# An antibody Fv against a pRiA4b Orf3-like protein

A tyrosine in one of the target's loops meets both antibody chains at once. The target is a plasmid pRiA4b Orf3-like domain-containing protein from Alphaproteobacteria.

Target sequence: MTADALVILRIELLHTEPLVWRRVAVRGTTSLAALHKIIQAAMGWLDYHLWEFEVEGATYGLPDPDGMDWGRTIKRASTIKLQKLLDAGVETFGYVYDMGDNWEHQIIIERVEAAQPDQPYPQFLGGERRCPPEDCGGVPGYYDFLDDIAEPDKGRGSKKKKEALDWYGGPYDPDDIDEEQIRITLKRIANASRMKKAVNP

Starting Fv: VH: QVQLVQSGAEVKKPGASVKVSCKAFGYTFTRHVLHWVRQAPGQGLEWVGWINPKDGTTNYAQKFQGRVTMTRDTSISTAYMELSRLRSDDTAVYYCARHNHRQNAFDIWGQGTMVTVSS VL: DIQMTQSPSSVSASVGDRVTIACRASESIGKNLNWYQQRPGKAPQLLIYAASSLQSGVPSRFSGSGSGTDFTLTINSLQPEDFATYYCQQFELGIATFGGGTKLEIK

Folding the sequences together gives this model.
Amino acid sequence: MTADALVILRIELLHTEPLVWRRVAVRGTTSLAALHKIIQAAMGWLDYHLWEFEVEGATYGLPDPDGMDWGRTIKRASTIKLQKLLDAGVETFGYVYDMGDNWEHQIIIERVEAAQPDQPYPQFLGGERRCPPEDCGGVPGYYDFLDDIAEPDKGRGSKKKKEALDWYGGPYDPDDIDEEQIRITLKRIANASRMKKAVNP
Amino acid sequence: QVQLVQSGAEVKKPGASVKVSCKAFGYTFTRHVLHWVRQAPGQGLEWVGWINPKDGTTNYAQKFQGRVTMTRDTSISTAYMELSRLRSDDTAVYYCARHNHRQNAFDIWGQGTMVTVSS
Amino acid sequence: DIQMTQSPSSVSASVGDRVTIACRASESIGKNLNWYQQRPGKAPQLLIYAASSLQSGVPSRFSGSGSGTDFTLTINSLQPEDFATYYCQQFELGIATFGGGTKLEIK
Repeated sequence: MTADALVILRIELLHTEPLVWRRVAVRGTTSLAALHKIIQAAMGWLDYHLWEFEVEGATYGLPDPDGMDWGRTIKRASTIKLQKLLDAGVETFGYVYDMGDNWEHQIIIERVEAAQPDQPYPQFLGGERRCPPEDCGGVPGYYDFLDDIAEPDKGRGSKKKKEALDWYGGPYDPDDIDEEQIRITLKRIANASRMKKAVNP
Repeated sequence: QVQLVQSGAEVKKPGASVKVSCKAFGYTFTRHVLHWVRQAPGQGLEWVGWINPKDGTTNYAQKFQGRVTMTRDTSISTAYMELSRLRSDDTAVYYCARHNHRQNAFDIWGQGTMVTVSS
Repeated sequence: DIQMTQSPSSVSASVGDRVTIACRASESIGKNLNWYQQRPGKAPQLLIYAASSLQSGVPSRFSGSGSGTDFTLTINSLQPEDFATYYCQQFELGIATFGGGTKLEIK
């Protein structure tokens, strides 16, 4: 029996300053489809959009059986595991969430360890900066949003502030990643994975 | 005023399809996900799925996978839910509901559309 | 998927009473729990989000508490208009789940 790999991933949201990033521990047996759900949980996004991974020129995602992929070849993300990337010597790969807002990420394989038997994975190891709000208009829209909510409550610009906060549905704190909720959601992912393993050994 | 207005009641036979509409007023239609939730007579709420009007992305509850199709027309701010191969236990009120992203809750609901499936 | 269990399935109470309704999640959901009120013949309405935050326009006699797996909706000084069915709900990982509902009847 070959020991399962434990993979430490750093996930960086490109073009953000200060940098929006997360670090997670996942098993090498994690498919790219499962990794998508892990990234959504770690960022605090709601999984409302299409997504793709870019690995050494190949695209992995959810191919449209009716050809809505616009002539692009998209391989099914559920058919490839992180272990295959490790075996190929991949050190970094790409992930895009929301093809309209184009949230580009770099995923860095920081280190590989032997996974402990029956330990719950994925696990959250740390992160900084709250992810941009869903559907805020990509990086430009995110900085417009930040500028709007920084306006004074009175005077010129207060209407823009009110409109931004009304759209978002409440206050936004760019330094609060809601780490407790991230850990809870990742534990739910880990529990679902363990249940599948128990039923289909 | 922010509101969701749904199409009128439908009566269908088993095996048919039904398409319910939900028109949004008073907010930017493409900036909020819409859910569909149904309620059989005397029963609780059952989630059917959601559509993101921005790009048409959908997710359906496993129970409805293969029978439900959600679409939208952004030019008239209207979402649709179509349920096929109807059977008597699909008799329910069907609601659309707006997702408030920050609250992570359904903050605005349509009035509901009664769909009756009987032979 | 997460299962949401509400108890009791119904409760009878008098105007002015304090009523408590429970919701249990099959595994921890943190504070990611919402409450809806559905008056007879009407659509549901959001009452409480994030376990304890009152939606705008909801009377202060409503309160929510709990975290993890166990949550409570409390109505202090029950009013006639509170006769309704109450649902807990959560959304995460692209999936929404409702509890089975609790019907509040006026004695």

Nothing here is measured: structures and outcomes alike are computed predictions. Binder residues are marked VH or VL and numbered sequentially along each chain. Unmarked residues, including that tyrosine, Tyr48, are the target's. Each round starts from the template, the best design so far.

## Round 1: VH Arg31 to Trp, VH Val33 to Phe, VL Asn32 to Gln

In CDR-H1, VH Arg31 rests on Trp167 and VH Val33 on Tyr48, while VL Asn32 in CDR-L1 grazes Gln181. According to the prediction, these swaps make the binder far worse at holding the target. The template stays.

All three new side chains pack against the same partners, so the contacts do not explain the drop.

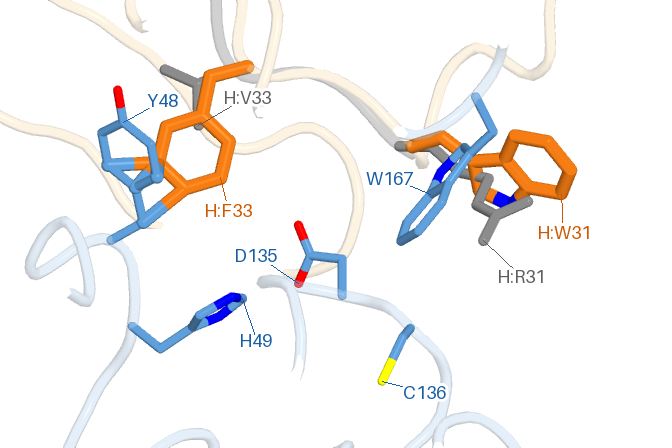
VH Arg31 to Trp and VH Val33 to Phe near Trp167 and Tyr48, with old side chains gray, new ones orange and target residues blue. The close-ups each come from a single predicted structure, whose polar contacts are dashed; only those that persist from model to model count as bonds in the text.

## Round 2: VH Lys54 to Asn

VH Lys54 in CDR-H2 forms salt bridges with Asp98, Asp101 and Asp135. Per the model, Asn probably leaves recognition intact, and the template is unchanged.

Asn gives up the bridges and leans on His49. The charge pairs may barely repay the cost of shedding water.

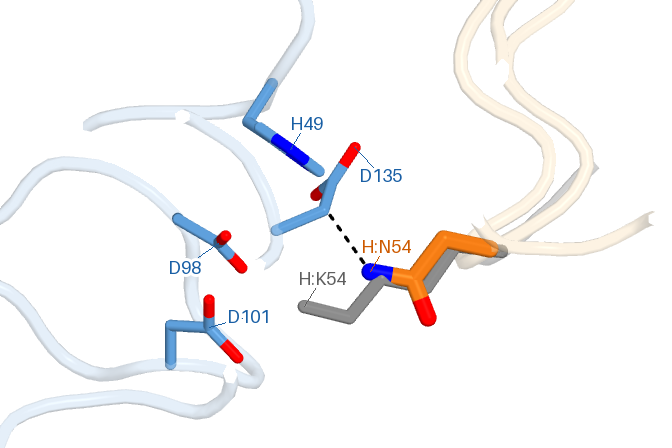
VH Lys54 to Asn, with His49, Asp98, Asp101 and Asp135.

## Round 3: VL Glu27 to Tyr

VL Glu27 in CDR-L1 lies against Arg188 and hydrogen-bonds to Asn191. Putting Tyr here should make binding about the same, so Glu stays.

The ring only brushes Arg188, suggesting that the original contacts contribute little.

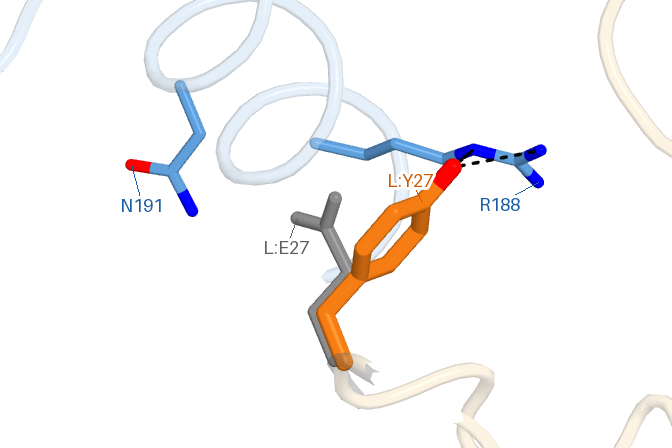
VL Glu27 to Tyr, beside Arg188 and Asn191.

## Round 4: VL Glu92 to Asp

VL Glu92 in CDR-L3 hydrogen-bonds to Gln181 and Thr185 and pairs with Arg188. The Asp variant is predicted to bind about as strongly, and is not kept.

The shorter acid retains Thr185 and the Arg188 salt bridge, which seems sufficient, although both it and the VL Ile29 backbone lose Gln181.

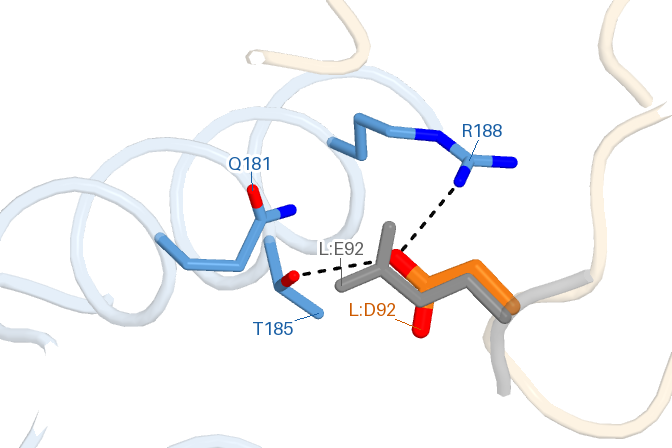
VL Glu92 to Asp, with Gln181, Thr185 and Arg188.

## Round 5: VH Val33 to Trp, VH His101 to Met, VL Glu92 to Asn

VH Val33 touches Tyr48, VH His101 in CDR-H3 touches Glu134, and VL Glu92 pairs with Arg188. Against the template, this set likely loses heavily on predicted binding and is dropped.

Trp still meets Tyr48, and Met adds Pro133, Trp167 and Tyr168. Asn reduces the salt bridge to a hydrogen bond and releases Gln181 and Thr185. Crowding at Tyr48 would fit both this round and round 1, but neither isolates it.

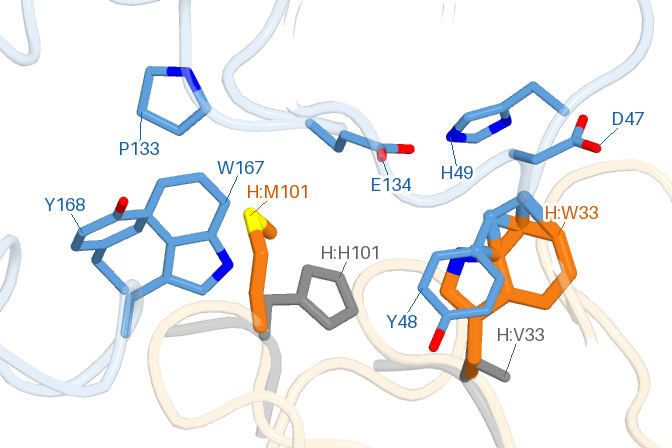
VH His101 to Met and VH Val33 to Trp, with Tyr48, Glu134, Trp167 and Tyr168.

## Round 6: VH Trp50 to Phe, VL Glu92 to Tyr, VL Leu93 to Ser

VH Trp50 in CDR-H2 covers Asp47 and Tyr48. VL Glu92 bonds to Gln181, Thr185 and Arg188, and VL Leu93 lies on Thr185 and Ile189. The variant behaves in the model as a badly compromised binder, so the template stands.

Phe keeps only Tyr48, Tyr packs without polar bonds, and Ser finds no stable partner. Thinning contacts on both the loop and the helix may be too much at once.

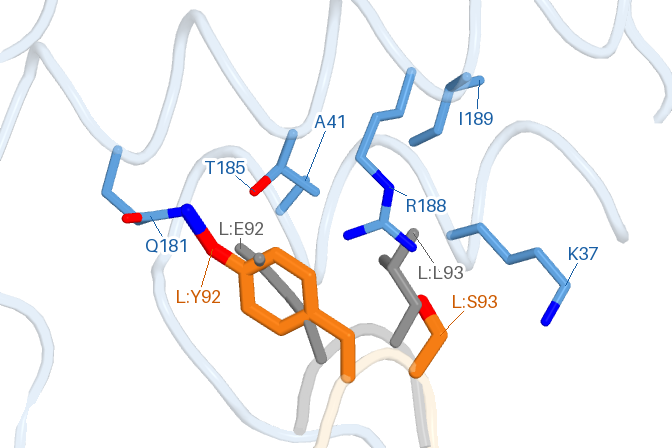
VL Glu92 to Tyr and VL Leu93 to Ser, with Gln181, Thr185, Arg188 and Ile189.

## Round 7: VH Val33 to Ala, VH Asp55 to Glu, VH Thr57 to Asn

VH Val33 sits against Tyr48. In CDR-H2, VH Asp55 hydrogen-bonds to His49, which VH Thr57 also touches. According to the prediction, these swaps make the binder better at holding the target. All three enter the template.

Glu keeps His49 and reaches the backbone of Leu50 and Met99, though it remains near the like-charged Asp98. Asn bonds to the Tyr48 backbone. Ala still touches Tyr48, which gains a hydrogen bond from VH His35. Longer reach and extra room may both help, but their shares cannot be separated.

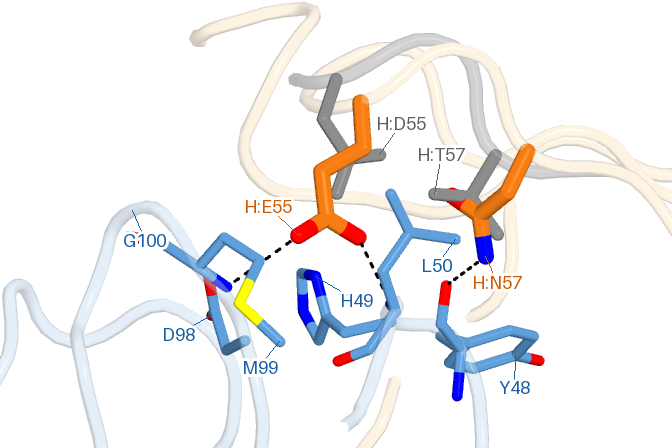
VH Asp55 to Glu and VH Thr57 to Asn, with Tyr48, His49, Leu50 and Met99.

## Round 8: VH His32 to Tyr, VH Asn57 to Ile, VH His99 to Ile

VH His32 has no lasting target contact, VH Asn57 bonds to the Tyr48 backbone, and VH His99 in CDR-H3 touches Leu46 and bonds to Tyr48. Per the model, the set probably leaves recognition intact. It is not adopted.

Tyr reaches Trp167, VH Ile57 lies on His49 and Leu50, and VH Ile99 on Tyr48. Nonpolar packing may offset the lost hydrogen bonds.

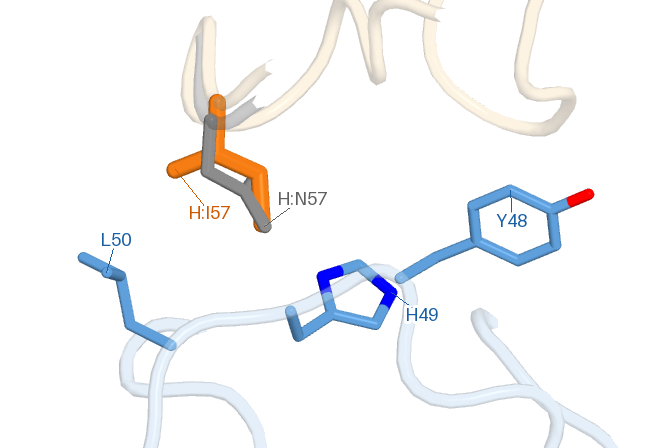
VH Asn57 to Ile, with Tyr48, His49 and Leu50.

## Round 9: VH Asn57 to Tyr

Besides its Tyr48 bond, VH Asn57 contacts His49 and Leu50. Tyr here should leave binding essentially no different, and Asn stays.

The ring spreads over all three residues and Leu62, apparently an even trade for the bond.

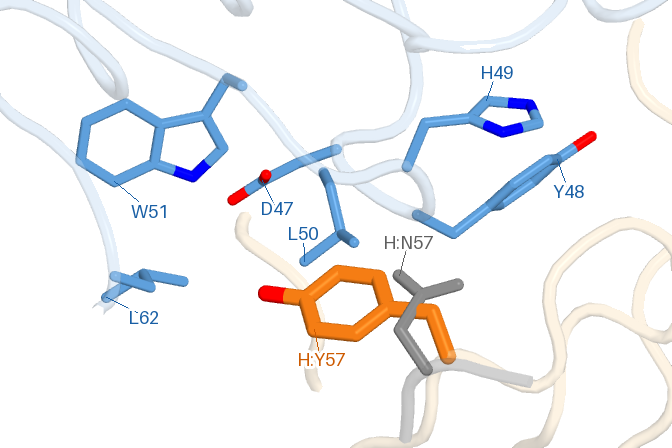
VH Asn57 to Tyr, with Tyr48, His49, Leu50 and Leu62.

## Round 10: VH Asn52 to Ile, VH Glu55 to Tyr, VL Asn32 to Ser

VH Asn52 bonds to His49 and the Tyr48 backbone, and VH Glu55 to His49 and the backbone of Leu50 and Met99. VL Asn32 skims Gln181. This variant is expected to bind far less strongly and is set aside.

Ile merely packs against Tyr48 and His49, and Tyr against His49 and Gly100, while Ser still skims Gln181. The likeliest cause is the loss of CDR-H2 hydrogen bonds, since covering polar groups without partnering them is costly.

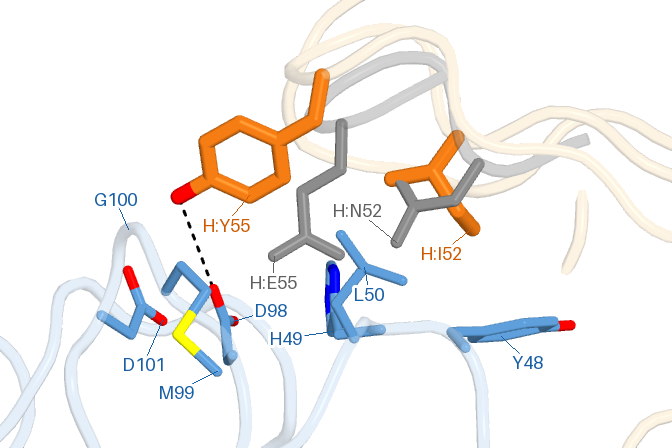
VH Glu55 to Tyr and VH Asn52 to Ile, with Tyr48, His49, Leu50, Met99 and Gly100.

## Round 11: VH Asn100 to Tyr, VL Glu27 to Trp, VL Leu93 to Glu

VH Asn100 in CDR-H3 grazes Tyr168, VL Glu27 meets Arg188 and Asn191, and VL Leu93 covers Thr185, Arg188 and Ile189. Against the template, the trio likely loses by a wide margin on modelled binding, and nothing carries forward.

Tyr bonds to the backbone of Asp166 and Trp167, and Trp rests on Arg188 and Asn191. VL Glu93 gains a salt bridge to Arg188 but gives up the packing. As in round 6, replacing this leucine with a polar residue is a suspect.

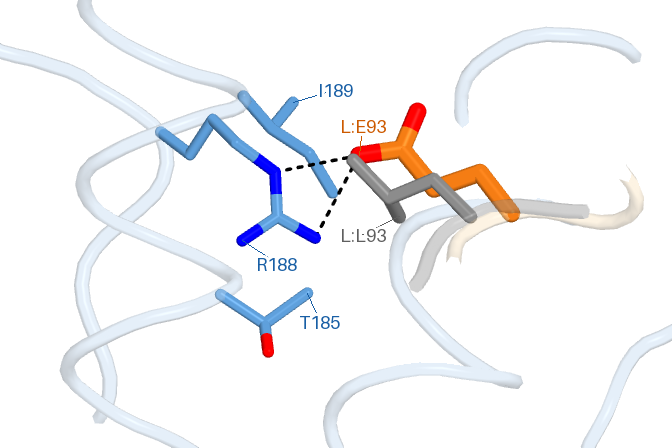
VL Leu93 to Glu, with Thr185, Arg188 and Ile189.

## Round 12: VL Asn32 to Leu

VL Asn32 scarcely reaches Gln181. The Leu variant behaves in the model as a binder equivalent to the template, which stays.

Leu packs against Gln181 while VL Glu92 loses its bond there, so the effects may cancel.

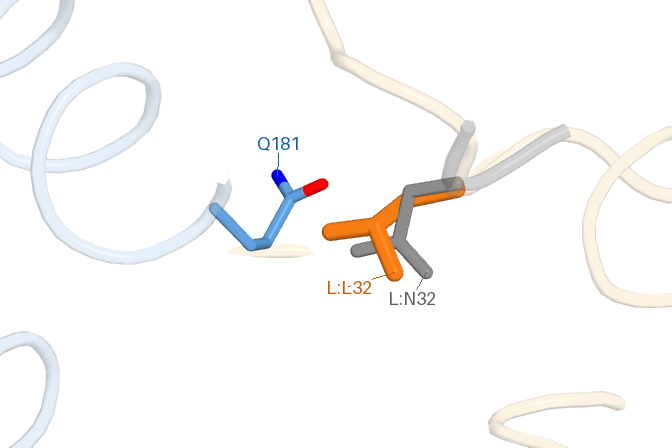
VL Asn32 to Leu, beside Gln181.

## Round 13: VH Arg102 to Gly

VH Arg102 in CDR-H3 lies along Tyr168, Gly169 and Gly170, bonding to the Gly169 backbone. According to the prediction, Gly makes the binder better at holding the target, and it joins the template.

Gly forms a backbone-to-backbone hydrogen bond with Tyr168, and VH Gln103 settles on Gly169. Arg makes that same bond in the starting Fv, so glycine's flexibility may simply make the close approach easier.

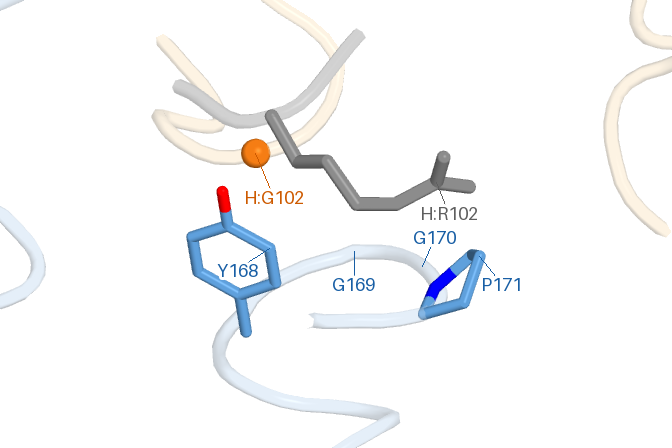
VH Arg102 to Gly, with Tyr168, Gly169, Gly170 and Pro171.

## Round 14: VH Asn100 to Ser, VH Asn104 to Ile, VL Glu92 to Ser

VH Asn100 brushes Asp166 through Gly169, VH Asn104 grazes Leu46, and VL Glu92 bonds to Gln181 and Arg188. Per the model, these swaps probably preserve recognition. The template holds.

VH Ser100 remains marginal, Ile packs against Leu46, and VL Ser92 hydrogen-bonds to Arg188. The new packing may compensate for the missing salt bridge.

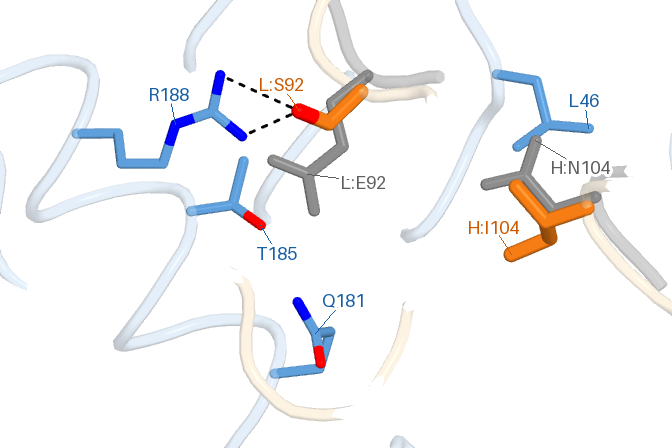
VL Glu92 to Ser and VH Asn104 to Ile, with Leu46, Gln181 and Arg188.

## Round 15: VH Asn57 to Leu

VH Asn57 now bonds to the Tyr48 backbone and touches Leu50. Introducing Leu should make little difference to binding, so Asn remains.

Leu rests on His49 instead, again suggesting that this hydrogen bond is replaceable.

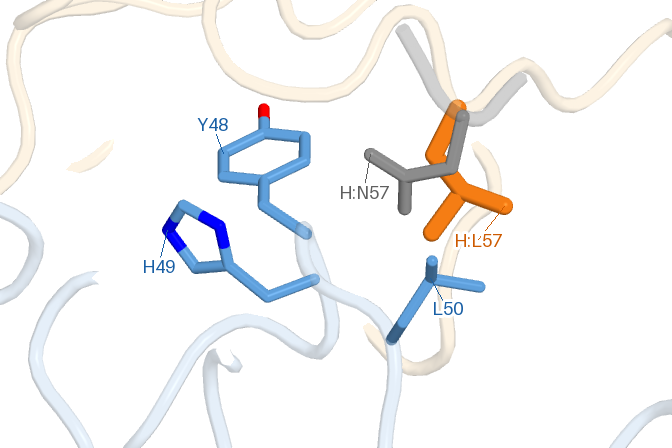
VH Asn57 to Leu, with Tyr48, His49 and Leu50.

## Round 16: VH Asn57 to Phe

VH Asn57 starts with the same Tyr48 and Leu50 contacts. The Phe variant is predicted to bind about as strongly, leaving the template unchanged.

Phe covers Tyr48, His49, Leu50 and Leu62, as Tyr does. More surface here seems to bring no net benefit.

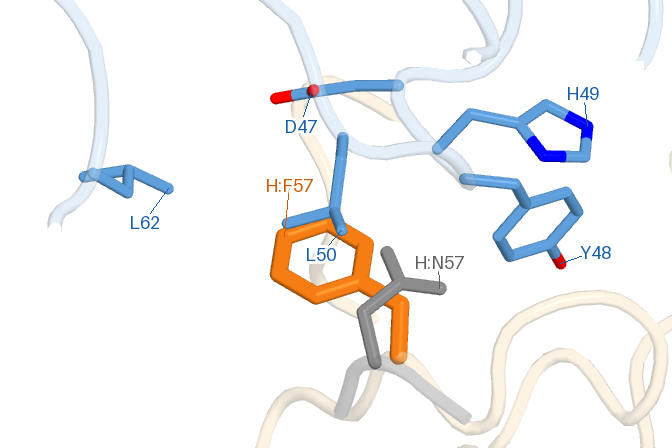
VH Asn57 to Phe, with Tyr48, His49, Leu50 and Leu62.

## Round 17: VL Phe91 to Ile

VL Phe91 in CDR-L3 lies against Leu46 and Tyr48. Against the template, Ile likely ties on predicted binding, and Phe stays.

Ile makes no consistent target contact. Shifts nearby may compensate: VL Glu27 pairs with Arg188, and VL Leu93 trades Ile189 for Gln40 and Asp47.

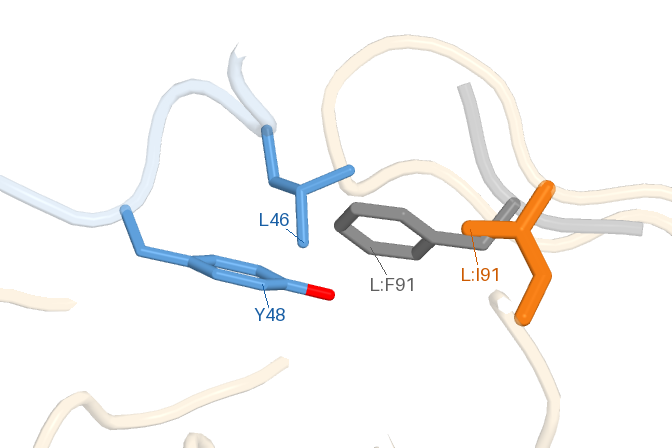
VL Phe91 to Ile, with Leu46 and Tyr48.

## The final template

The best design comes from round 13 and carries VH Val33 to Ala, VH Asp55 to Glu, VH Thr57 to Asn and VH Arg102 to Gly. It ranks far above the start, with a confidently predicted interface.

Final Fv: VH: QVQLVQSGAEVKKPGASVKVSCKAFGYTFTRHALHWVRQAPGQGLEWVGWINPKEGNTNYAQKFQGRVTMTRDTSISTAYMELSRLRSDDTAVYYCARHNHGQNAFDIWGQGTMVTVSS VL: DIQMTQSPSSVSASVGDRVTIACRASESIGKNLNWYQQRPGKAPQLLIYAASSLQSGVPSRFSGSGSGTDFTLTINSLQPEDFATYYCQQFELGIATFGGGTKLEIK

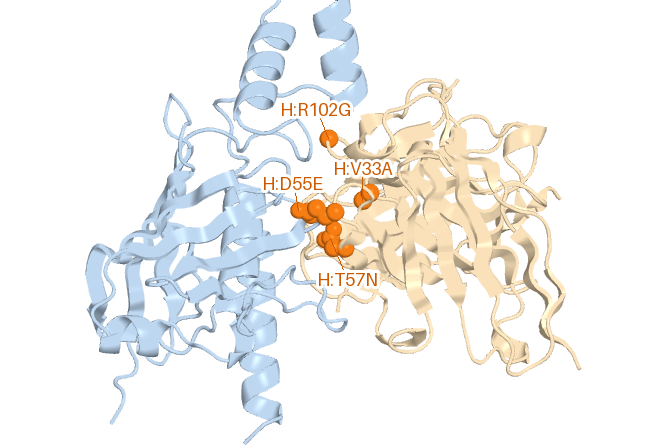
The final complex, with the target pale blue, the binder pale orange and side chains that differ from the start as orange spheres.

## What this target wants

The predictions favor a binder built around Tyr48 and His49. A small residue at VH 33 sits with VH His35 and VH Trp50 around the tyrosine, while VH Asn52 and VH Glu55 hydrogen-bond to the histidine and nearby backbone. Glycine suits VH 102, opposite Tyr168, and is the only gain traced to a single swap. Along the helix, the favored arrangement is nonpolar VL Leu93 beside a hydrogen-bonding residue at VL 92.

VH 54, VH 57, VL 27, VL 32 and VL 91 tolerate the single swaps tried. The predictions argue against aromatic bulk at VH 33, trading polar bonds for packing at VH 52 and VH 55, and polar residues at VL 93, though each warning rests on swaps made in combination.